The target is a winged helix-turn-helix domain-containing protein from Pseudomonadota; the sequence shown may be only one domain of it.

Target sequence: MGNSKQSKCYNISLTAQRSRILSWLSEGKTLTTFQARNKLEIMHPSGRVLELRQRGWNIKTDWTTELSPEGVAHRVAKYFLAGGRNDA

Starting antibody Fv, VH and VL: VH: QVQLVESGGGSVQPGRSLRLSCEASGFTLSSYAMHWVRQPPGKGLEWVSSINPDGSSTAYADSVKGRFTISRDNARNSLYLQMNSLRLEDTAFYYCAKSLDPNRYFSFLLEYWGQGTLVTVSS VL: QSVLTQPPSASGTPGQRVTISCSGSSSISVGTSFYWYQQLPGTAPKLLIYRNSERPSGVPDRFSGSRSGTSASLAISGLRSEDEADYYCAAIDFSRGIHYVFGTGTKVTVL

This is the structural model for those sequences.
Amino acid sequence: MGNSKQSKCYNISLTAQRSRILSWLSEGKTLTTFQARNKLEIMHPSGRVLELRQRGWNIKTDWTTELSPEGVAHRVAKYFLAGGRNDA
Amino acid sequence: QVQLVESGGGSVQPGRSLRLSCEASGFTLSSYAMHWVRQPPGKGLEWVSSINPDGSSTAYADSVKGRFTISRDNARNSLYLQMNSLRLEDTAFYYCAKSLDPNRYFSFLLEYWGQGTLVTVSS
Amino acid sequence: QSVLTQPPSASGTPGQRVTISCSGSSSISVGTSFYWYQQLPGTAPKLLIYRNSERPSGVPDRFSGSRSGTSASLAISGLRSEDEADYYCAAIDFSRGIHYVFGTGTKVTVL
Repeated sequence: MGNSKQSKCYNISLTAQRSRILSWLSEGKTLTTFQARNKLEIMHPSGRVLELRQRGWNIKTDWTTELSPEGVAHRVAKYFLAGGRNDA
Repeated sequence: QVQLVESGGGSVQPGRSLRLSCEASGFTLSSYAMHWVRQPPGKGLEWVSSINPDGSSTAYADSVKGRFTISRDNARNSLYLQMNSLRLEDTAFYYCAKSLDPNRYFSFLLEYWGQGTLVTVSS
Repeated sequence: QSVLTQPPSASGTPGQRVTISCSGSSSISVGTSFYWYQQLPGTAPKLLIYRNSERPSGVPDRFSGSRSGTSASLAISGLRSEDEADYYCAAIDFSRGIHYVFGTGTKVTVL
């Protein structure tokens, strides 16, 4: 049995992961790290976003602060597409 | 209540230009990405161009890049397609289309389409 | 160059299930979402399925979408005469910026 599940999760095609992010964002939605992991099966979304930015995609981060039920403040990153690749 | 009305189509010779307009009503144009899609008579759909809500970012199909320019005048609720150096293969119905989600930079959920305007390129 | 290939036609009798395939060329990423549009005769296209399998409000649940790899499928269960239309898949090709690609189209006939 192929029991390299952690390797398989990490080794999922990076091109496919970047495409899933772009597909999500191109539908007008923001993407949090939680959504990337749980909805898109992307364990390292910040790395994928960095790669997309390096490829010329205009992806911005909107930071907000949310309180947990215990009252602890957490910074929450939301990614969004501000324009297409190589925007003029 | 949402309406998109294309105009500016007609018959022209190859190498000439036309400007298509799309007048929007029933919604705030500036909140939505907008698109042009064409369909040659009796044939399939082909995406032409897209523009984000504030007009700062555009995209074009390879077949029209360098010849067509999409633009918007949000104050007039109008979308435009300037078509230069027209070719026989540009003959088609041209639809404008509105994305579903407001206030997003790009969204390819083409919720509402106009009825189209016919462009015929022939010698 | 991105191509989404569909069979040119499909047919069924009322009540049958009809499926339409959509095969992406190698430039279509396996992570790309698929959309489906219905075009009734003499009308503009209508969004039928988005994000592979989601239905907009007002689209009956007898329309369903799925994807596998670079391919997508639309299924029409309980086929009705009003389903006679042209059907187009669509996807975004991100390899050269945002390039929207429509499939070659499938004419569905109700026998």

Nobody has made or tested any of the binders described here: the structures, and the judgements of how well each design binds, are all computed.

The first candidate combines three swaps, N52L in CDR-H2 and R104Y in CDR-H3 of VH with I92K in CDR-L3 of VL (residues are counted sequentially along each chain). It ranks worse than the starting design, which is kept. Before the change, VH Asn52 only grazes target Ala82, VL Ile92 does the same at target Ser26, and VH Arg104 has no steady partner. The model gives no reliable placement for the variant, so its new contacts are unknown. One possible cost is the charge that lysine brings in place of an apolar side chain, but the three swaps cannot be separated.

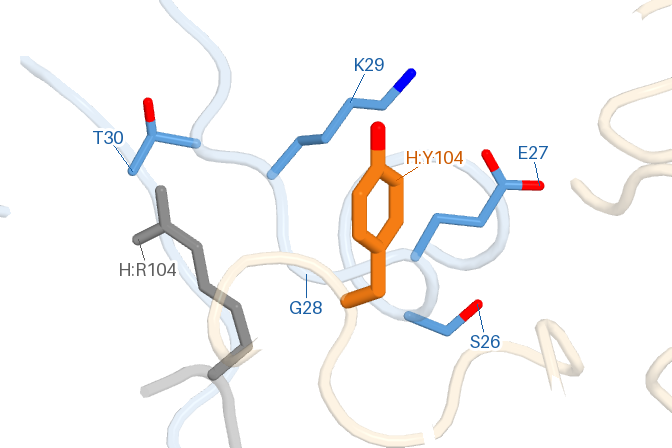
VH R104Y laid onto the earlier design's pose, with the old side chain in gray, the new one in orange and target residues Ser26 to Thr30 in blue. Each close-up shows one of several predicted models, with close polar atoms joined by dashes; a bond that most other predictions lack is treated as absent in the text.

The next candidate pairs VH F106L in CDR-H3 with VL F94R in CDR-L3. The modelled interface deteriorates, and neither swap is kept. VH Phe106 lies against target Gly83 and Gly84, while VL Phe94 covers Leu22, Ser23, Ser26 and Trp57. No trustworthy pose shows what replaces these contacts. Arginine is probably a poor substitute for an aromatic ring beside Leu22 and Trp57, though the leucine may also contribute.

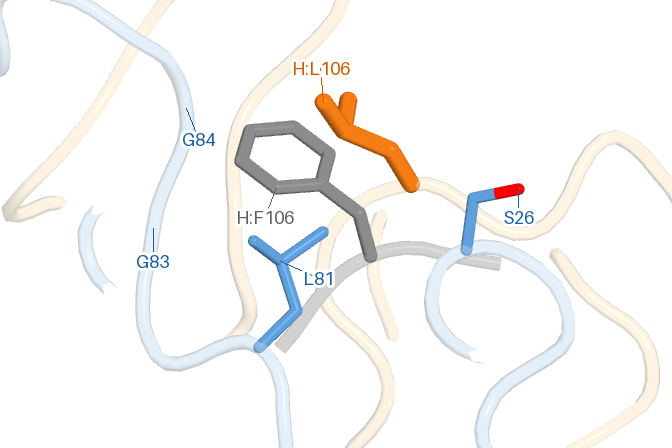
VH F106L laid onto the earlier design's pose, near target Ser26, Leu81, Gly83 and Gly84.

VL then takes two swaps, T32H in CDR-L1 and F94M in CDR-L3. This candidate, too, is predicted to impair binding, and the starting design stands. VL Thr32 makes only marginal contact with target Ser19 and Ser23, whereas Phe94 has the broad apolar contact just described. The variant's pose is uncertain. Methionine is apolar but not aromatic, so the loss of the ring may matter; histidine's share is unknown.

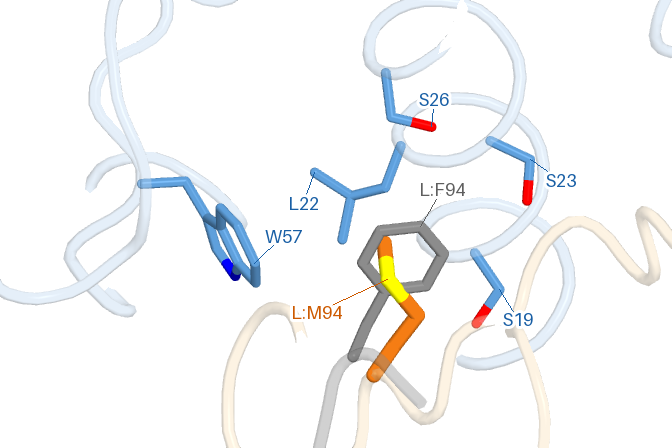
VL F94M laid onto the earlier design's pose, near target Ser19, Leu22, Ser23, Ser26 and Trp57.

Three VL swaps follow: G31D and S33N in CDR-L1, and G97N in CDR-L3. Together they rank better, and all three are carried forward. Gly31 merely brushes the target, but Asp31 forms a salt bridge with target Arg20. Asn33 keeps the backbone hydrogen bond to Ser23 that Ser33 made, and adds packing there and a hydrogen bond to Glu27. Asn97 still makes only light contact, now with Arg85 and Asp87. The opposite charges of Asp31 and Arg20 plausibly help, but the gain belongs to the set.

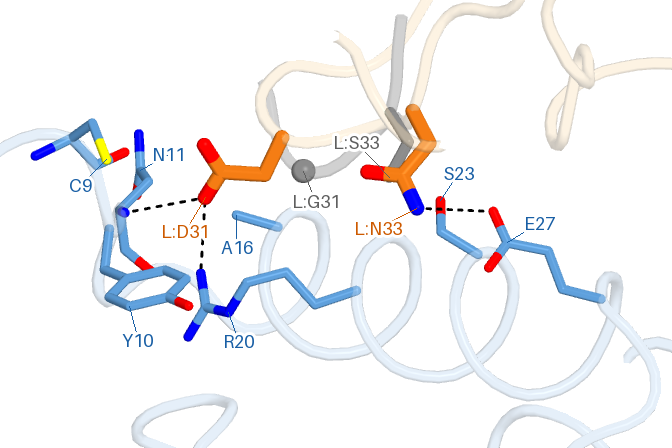
VL G31D and S33N, with target residues including Arg20, Ser23 and Glu27.

The following candidate joins VH L109F in CDR-H3 to VL N33S in CDR-L1 and R51I in CDR-L2. It ranks far worse than the best design so far, which is unchanged. All three original residues meet target Glu27: VH Leu109 packs against it, VL Asn33 hydrogen-bonds to it, and VL Arg51 forms a salt bridge with it. The variant has no dependable pose. Isoleucine cannot form that salt bridge, a likely part of the loss.

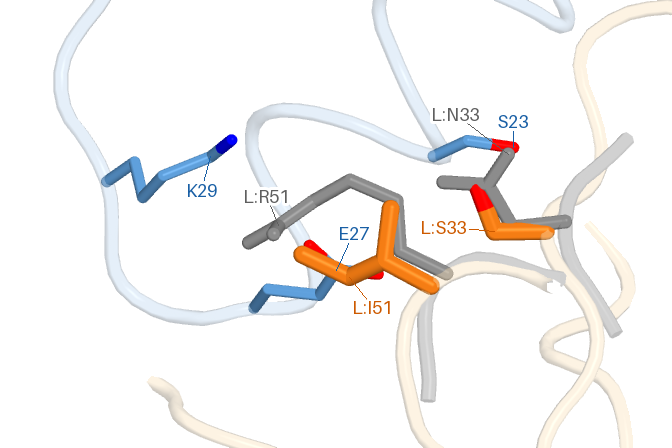
VL R51I and N33S laid onto the earlier design's pose, near target Ser23, Glu27 and Lys29.

Positions 109 and 51 change again, as VH L109E with VL R51F. Binding is predicted to be impaired by a large margin, and the swaps are dropped. Here an acidic side chain replaces the leucine beside target Glu27, while the arginine that pairs with Glu27 gives way to an uncharged ring. Although the new pose is unresolved, both changes probably make the charge balance around Glu27 less favorable.

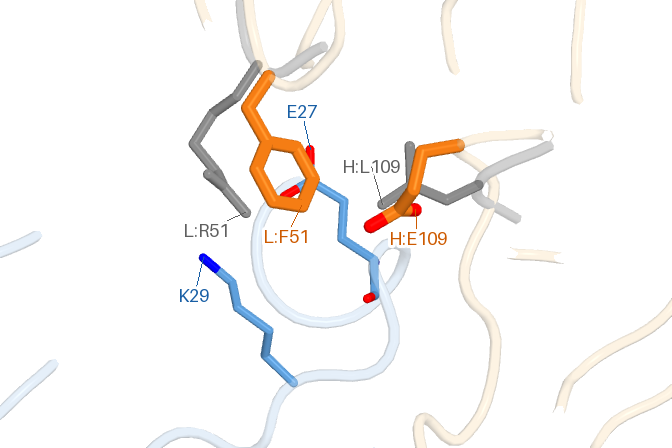
VL R51F and VH L109E laid onto the earlier design's pose, near target Glu27 and Lys29.

Another candidate carries VH N103D in CDR-H3, VL D31G in CDR-L1 and VL F94W in CDR-L3. It ranks far worse, leaving the best design so far in place. VH Asn103 touches target Gly28 only lightly; VL Asp31 has its salt bridge with Arg20; VL Phe94 packs against Leu22 and Trp57. D31G removes the charge pair, and tryptophan may be too bulky for phenylalanine's place, but without a reliable pose the main cause stays open.

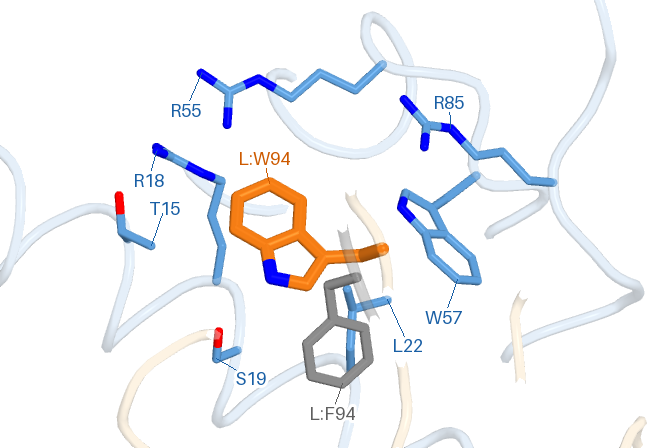
VL F94W, with nearby target residues including Leu22, Trp57 and Arg85.

Two VL swaps come next, N33R in CDR-L1 and S95G in CDR-L3. The pair ranks worse and is not retained. Asn33 bonds to target Ser23 through its backbone and also hydrogen-bonds to Glu27, while Ser95 has just a slight contact with Arg85. Arginine could in principle pair with Glu27, yet the model offers no confident arrangement in which it does. Its greater size may be the difficulty, with the effect of glycine unresolved.

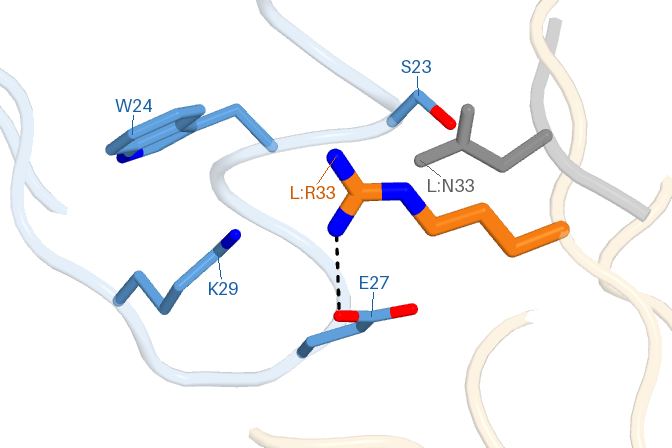
VL N33R, near target Ser23, Trp24, Glu27 and Lys29.

A single swap follows, VH N103T in CDR-H3. It ranks far better, and Thr103 joins the best design so far. Where Asn103 only skims target Gly28, the threonine side chain hydrogen-bonds to that residue's backbone and packs against it. VH Ser107 also gains contact with Glu27, although VH Arg104 loses a salt bridge with Asp62. Threonine's small side chain, part hydroxyl and part methyl, seems to suit Gly28; the contacts do not show why asparagine, also polar, fails to bond there.

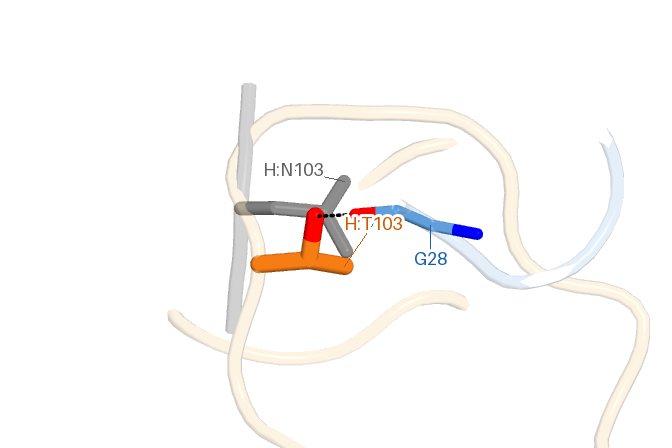
VH N103T beside target Gly28.

VH F106I in CDR-H3 is then combined with VL R51K in CDR-L2. The candidate ranks worse, so Phe106 and Arg51 stay. Ile106 reaches target Leu81 but loses the backbone pairing with Gly28 and the packing on Gly83. Lys51 keeps the salt bridge with Glu27 without arginine's packing. Retaining the positive charge is evidently not enough to rescue this pair, and either swap could be responsible.

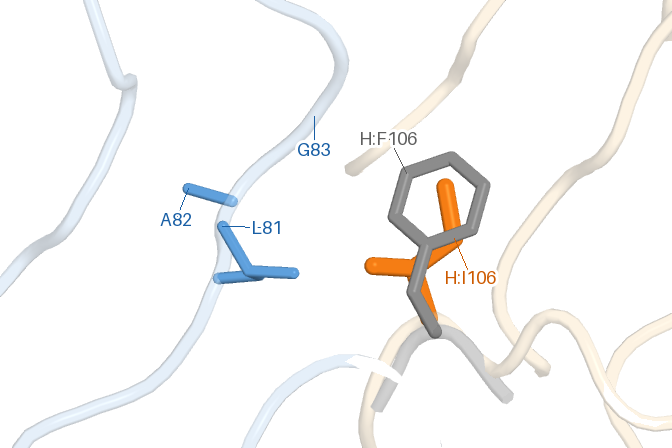
VH F106I, near target Leu81, Ala82 and Gly83.

Next are VH S57F in CDR-H2 and VL D31G in CDR-L1. Together they improve the modelled interface, and both are kept. Ser57 hydrogen-bonds to the backbone of target Ala82; Phe57 instead packs across Leu81, Ala82, Gly83 and Gly84. Gly31 gives up the salt bridge with Arg20 and returns to marginal contact. The ring's broad apolar contact probably outweighs that loss, though neither swap is tested alone.

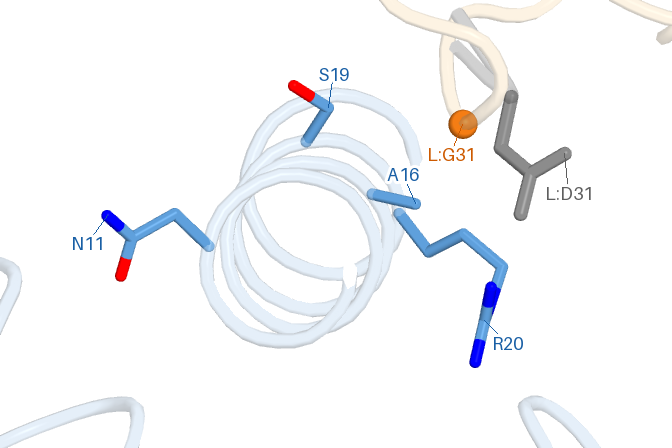
VL D31G, near target Asn11, Ala16, Ser19 and Arg20.

One swap in CDR-L3, VL R96S, makes up the following candidate. It ranks about level with the best design so far, and Arg96 remains. Arginine and serine both hydrogen-bond to target Arg85 through their own backbone. Since that contact does not depend on the side chain, the near-equal result is reasonable.

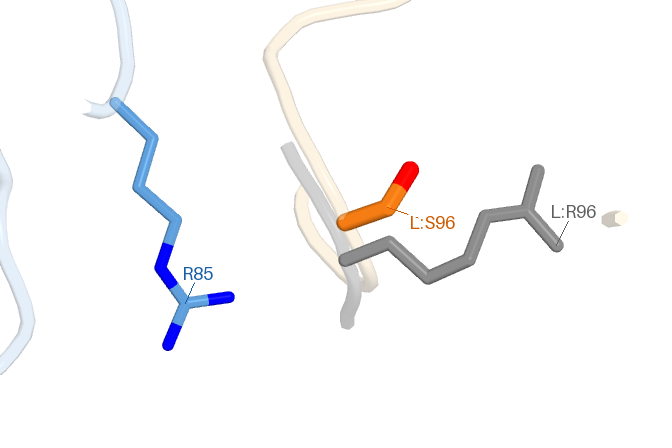
VL R96S beside target Arg85.

Position 96 changes again, now as VL R96F, alongside VH F106I. The pair is predicted to improve binding, and both swaps are carried forward. Ile106 preserves the backbone pairing with target Gly28 and adds packing on Leu81, an apolar match that may help. Phe96 retains the same backbone bond to Arg85. How much each swap contributes is not known.

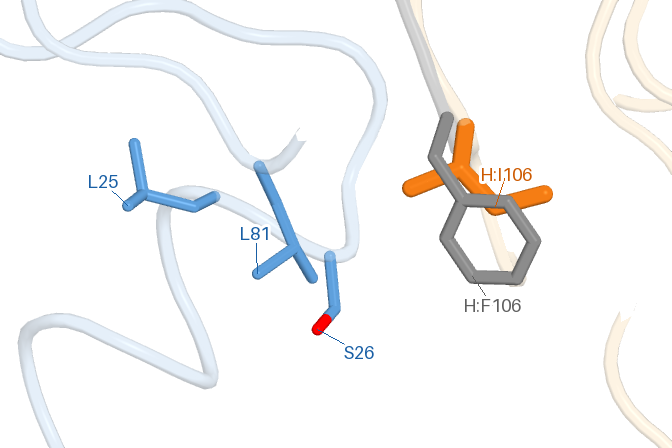
VH F106I, near target Leu25, Ser26 and Leu81.

Three VH swaps are then made together: S56D and F57Y in CDR-H2, and I106L in CDR-H3. They rank worse, and none is adopted. Asp56 loses the slight contact Ser56 had with target Ala82. Tyr57 leaves Leu81 and the two glycines for Lys60 and Phe80, while Leu106 trades Leu81 for Ala82 and Gly83. Reduced apolar contact with Leu81 is a plausible reason, shared between positions 57 and 106.

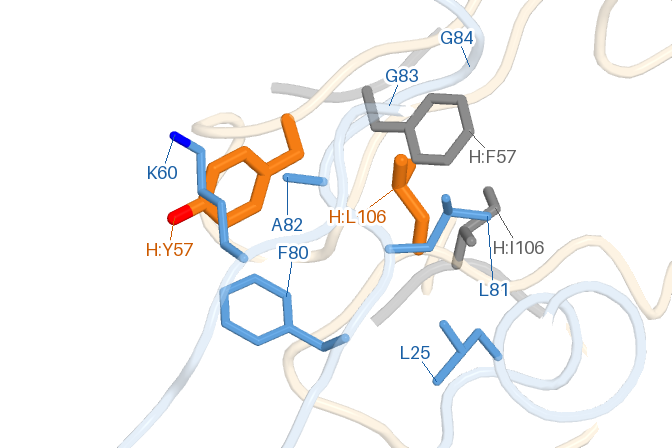
VH I106L and F57Y, with target residues including Lys60, Leu81, Ala82 and Gly84.

In CDR-L3, VL F94S and N97D form the next candidate. It ranks far worse, and the best design so far is unchanged. Ser94 exchanges packing on target Leu22, Ser23 and Trp57 for a hydrogen bond to Ser19. Asp97 loses the asparagine's packing and its hydrogen bond to the backbone of Arg85. The whole pose also shifts. Serine is too small and polar to replace the phenylalanine's apolar contact, which probably explains part of the drop.

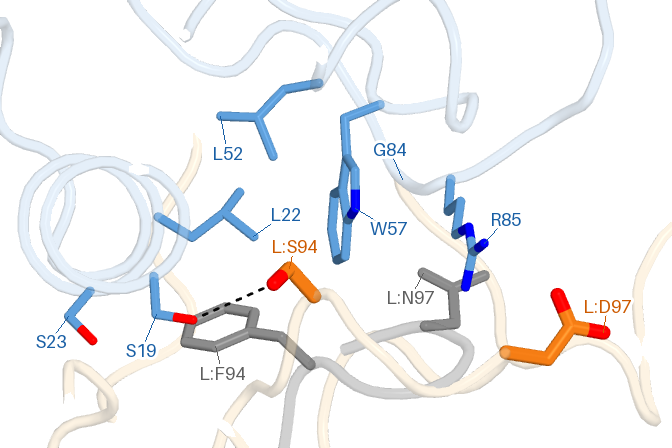
VL F94S and N97D, with target residues including Leu22, Trp57, Gly84 and Arg85.

The last candidate has one swap, VH F108Q in CDR-H3. It ranks worse, so Phe108 stays. The backbone pairing with target Ser26 survives, but the side chain's packing there disappears, and VH Phe57 loses contact with Leu81 and Ala82. The polar glutamine apparently does not make up for the aromatic ring.

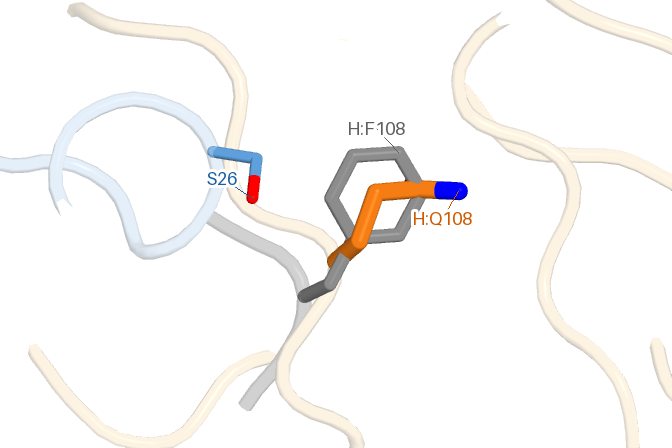
VH F108Q beside target Ser26.

The overall best is therefore the design carrying VH S57F, N103T and F106I with VL S33N, R96F and G97N. It ranks far better than the starting design.

Final design, VH and VL: VH: QVQLVESGGGSVQPGRSLRLSCEASGFTLSSYAMHWVRQPPGKGLEWVSSINPDGSFTAYADSVKGRFTISRDNARNSLYLQMNSLRLEDTAFYYCAKSLDPTRYISFLLEYWGQGTLVTVSS VL: QSVLTQPPSASGTPGQRVTISCSGSSSISVGTNFYWYQQLPGTAPKLLIYRNSERPSGVPDRFSGSRSGTSASLAISGLRSEDEADYYCAAIDFSFNIHYVFGTGTKVTVL

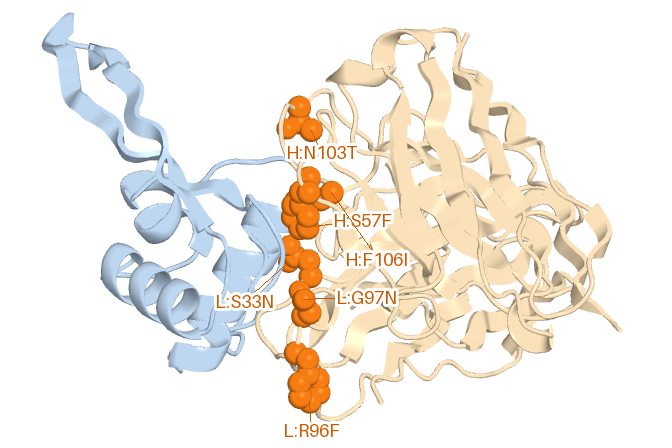
The whole final complex, with the target in pale blue, the binder in pale orange and the side chains that differ from the start as orange spheres.

For this target, the predictions favor apolar side chains where the surface offers Leu22, Trp57 and Leu81. In VL, Phe94 packs on the first two, and its replacements by arginine, methionine, tryptophan and serine all occur in worse candidates, though always with other swaps. In VH, Phe57 covers Leu81 through Gly84; tyrosine there belongs to a losing set. Ile106 also packs on Leu81 in the final design, but its record is mixed and depends on its companions. Phe108 has firmer support, since glutamine alone is worse.

Glu27 calls for a positive partner and compatible neighbors. Arg51 of VL supplies the charge, Asn33 a hydrogen bond, and VH Leu109 packing. Changes at these positions accompany losses, but no variant isolates them. A further acid beside Glu27 is best avoided.

At Gly28, a small side chain that can hydrogen-bond to the backbone is favored: Thr103 of VH has the clearest support, having been tested alone. Near Arg85, VL Asn97 contributes a side-chain hydrogen bond, whereas position 96 bonds through its backbone and appears tolerant. VL position 31 is also permissive, as both aspartate and glycine appear in improved designs. A salt bridge with Arg20 is thus optional, and the broader priority is to preserve the apolar contacts and the pairing with Glu27.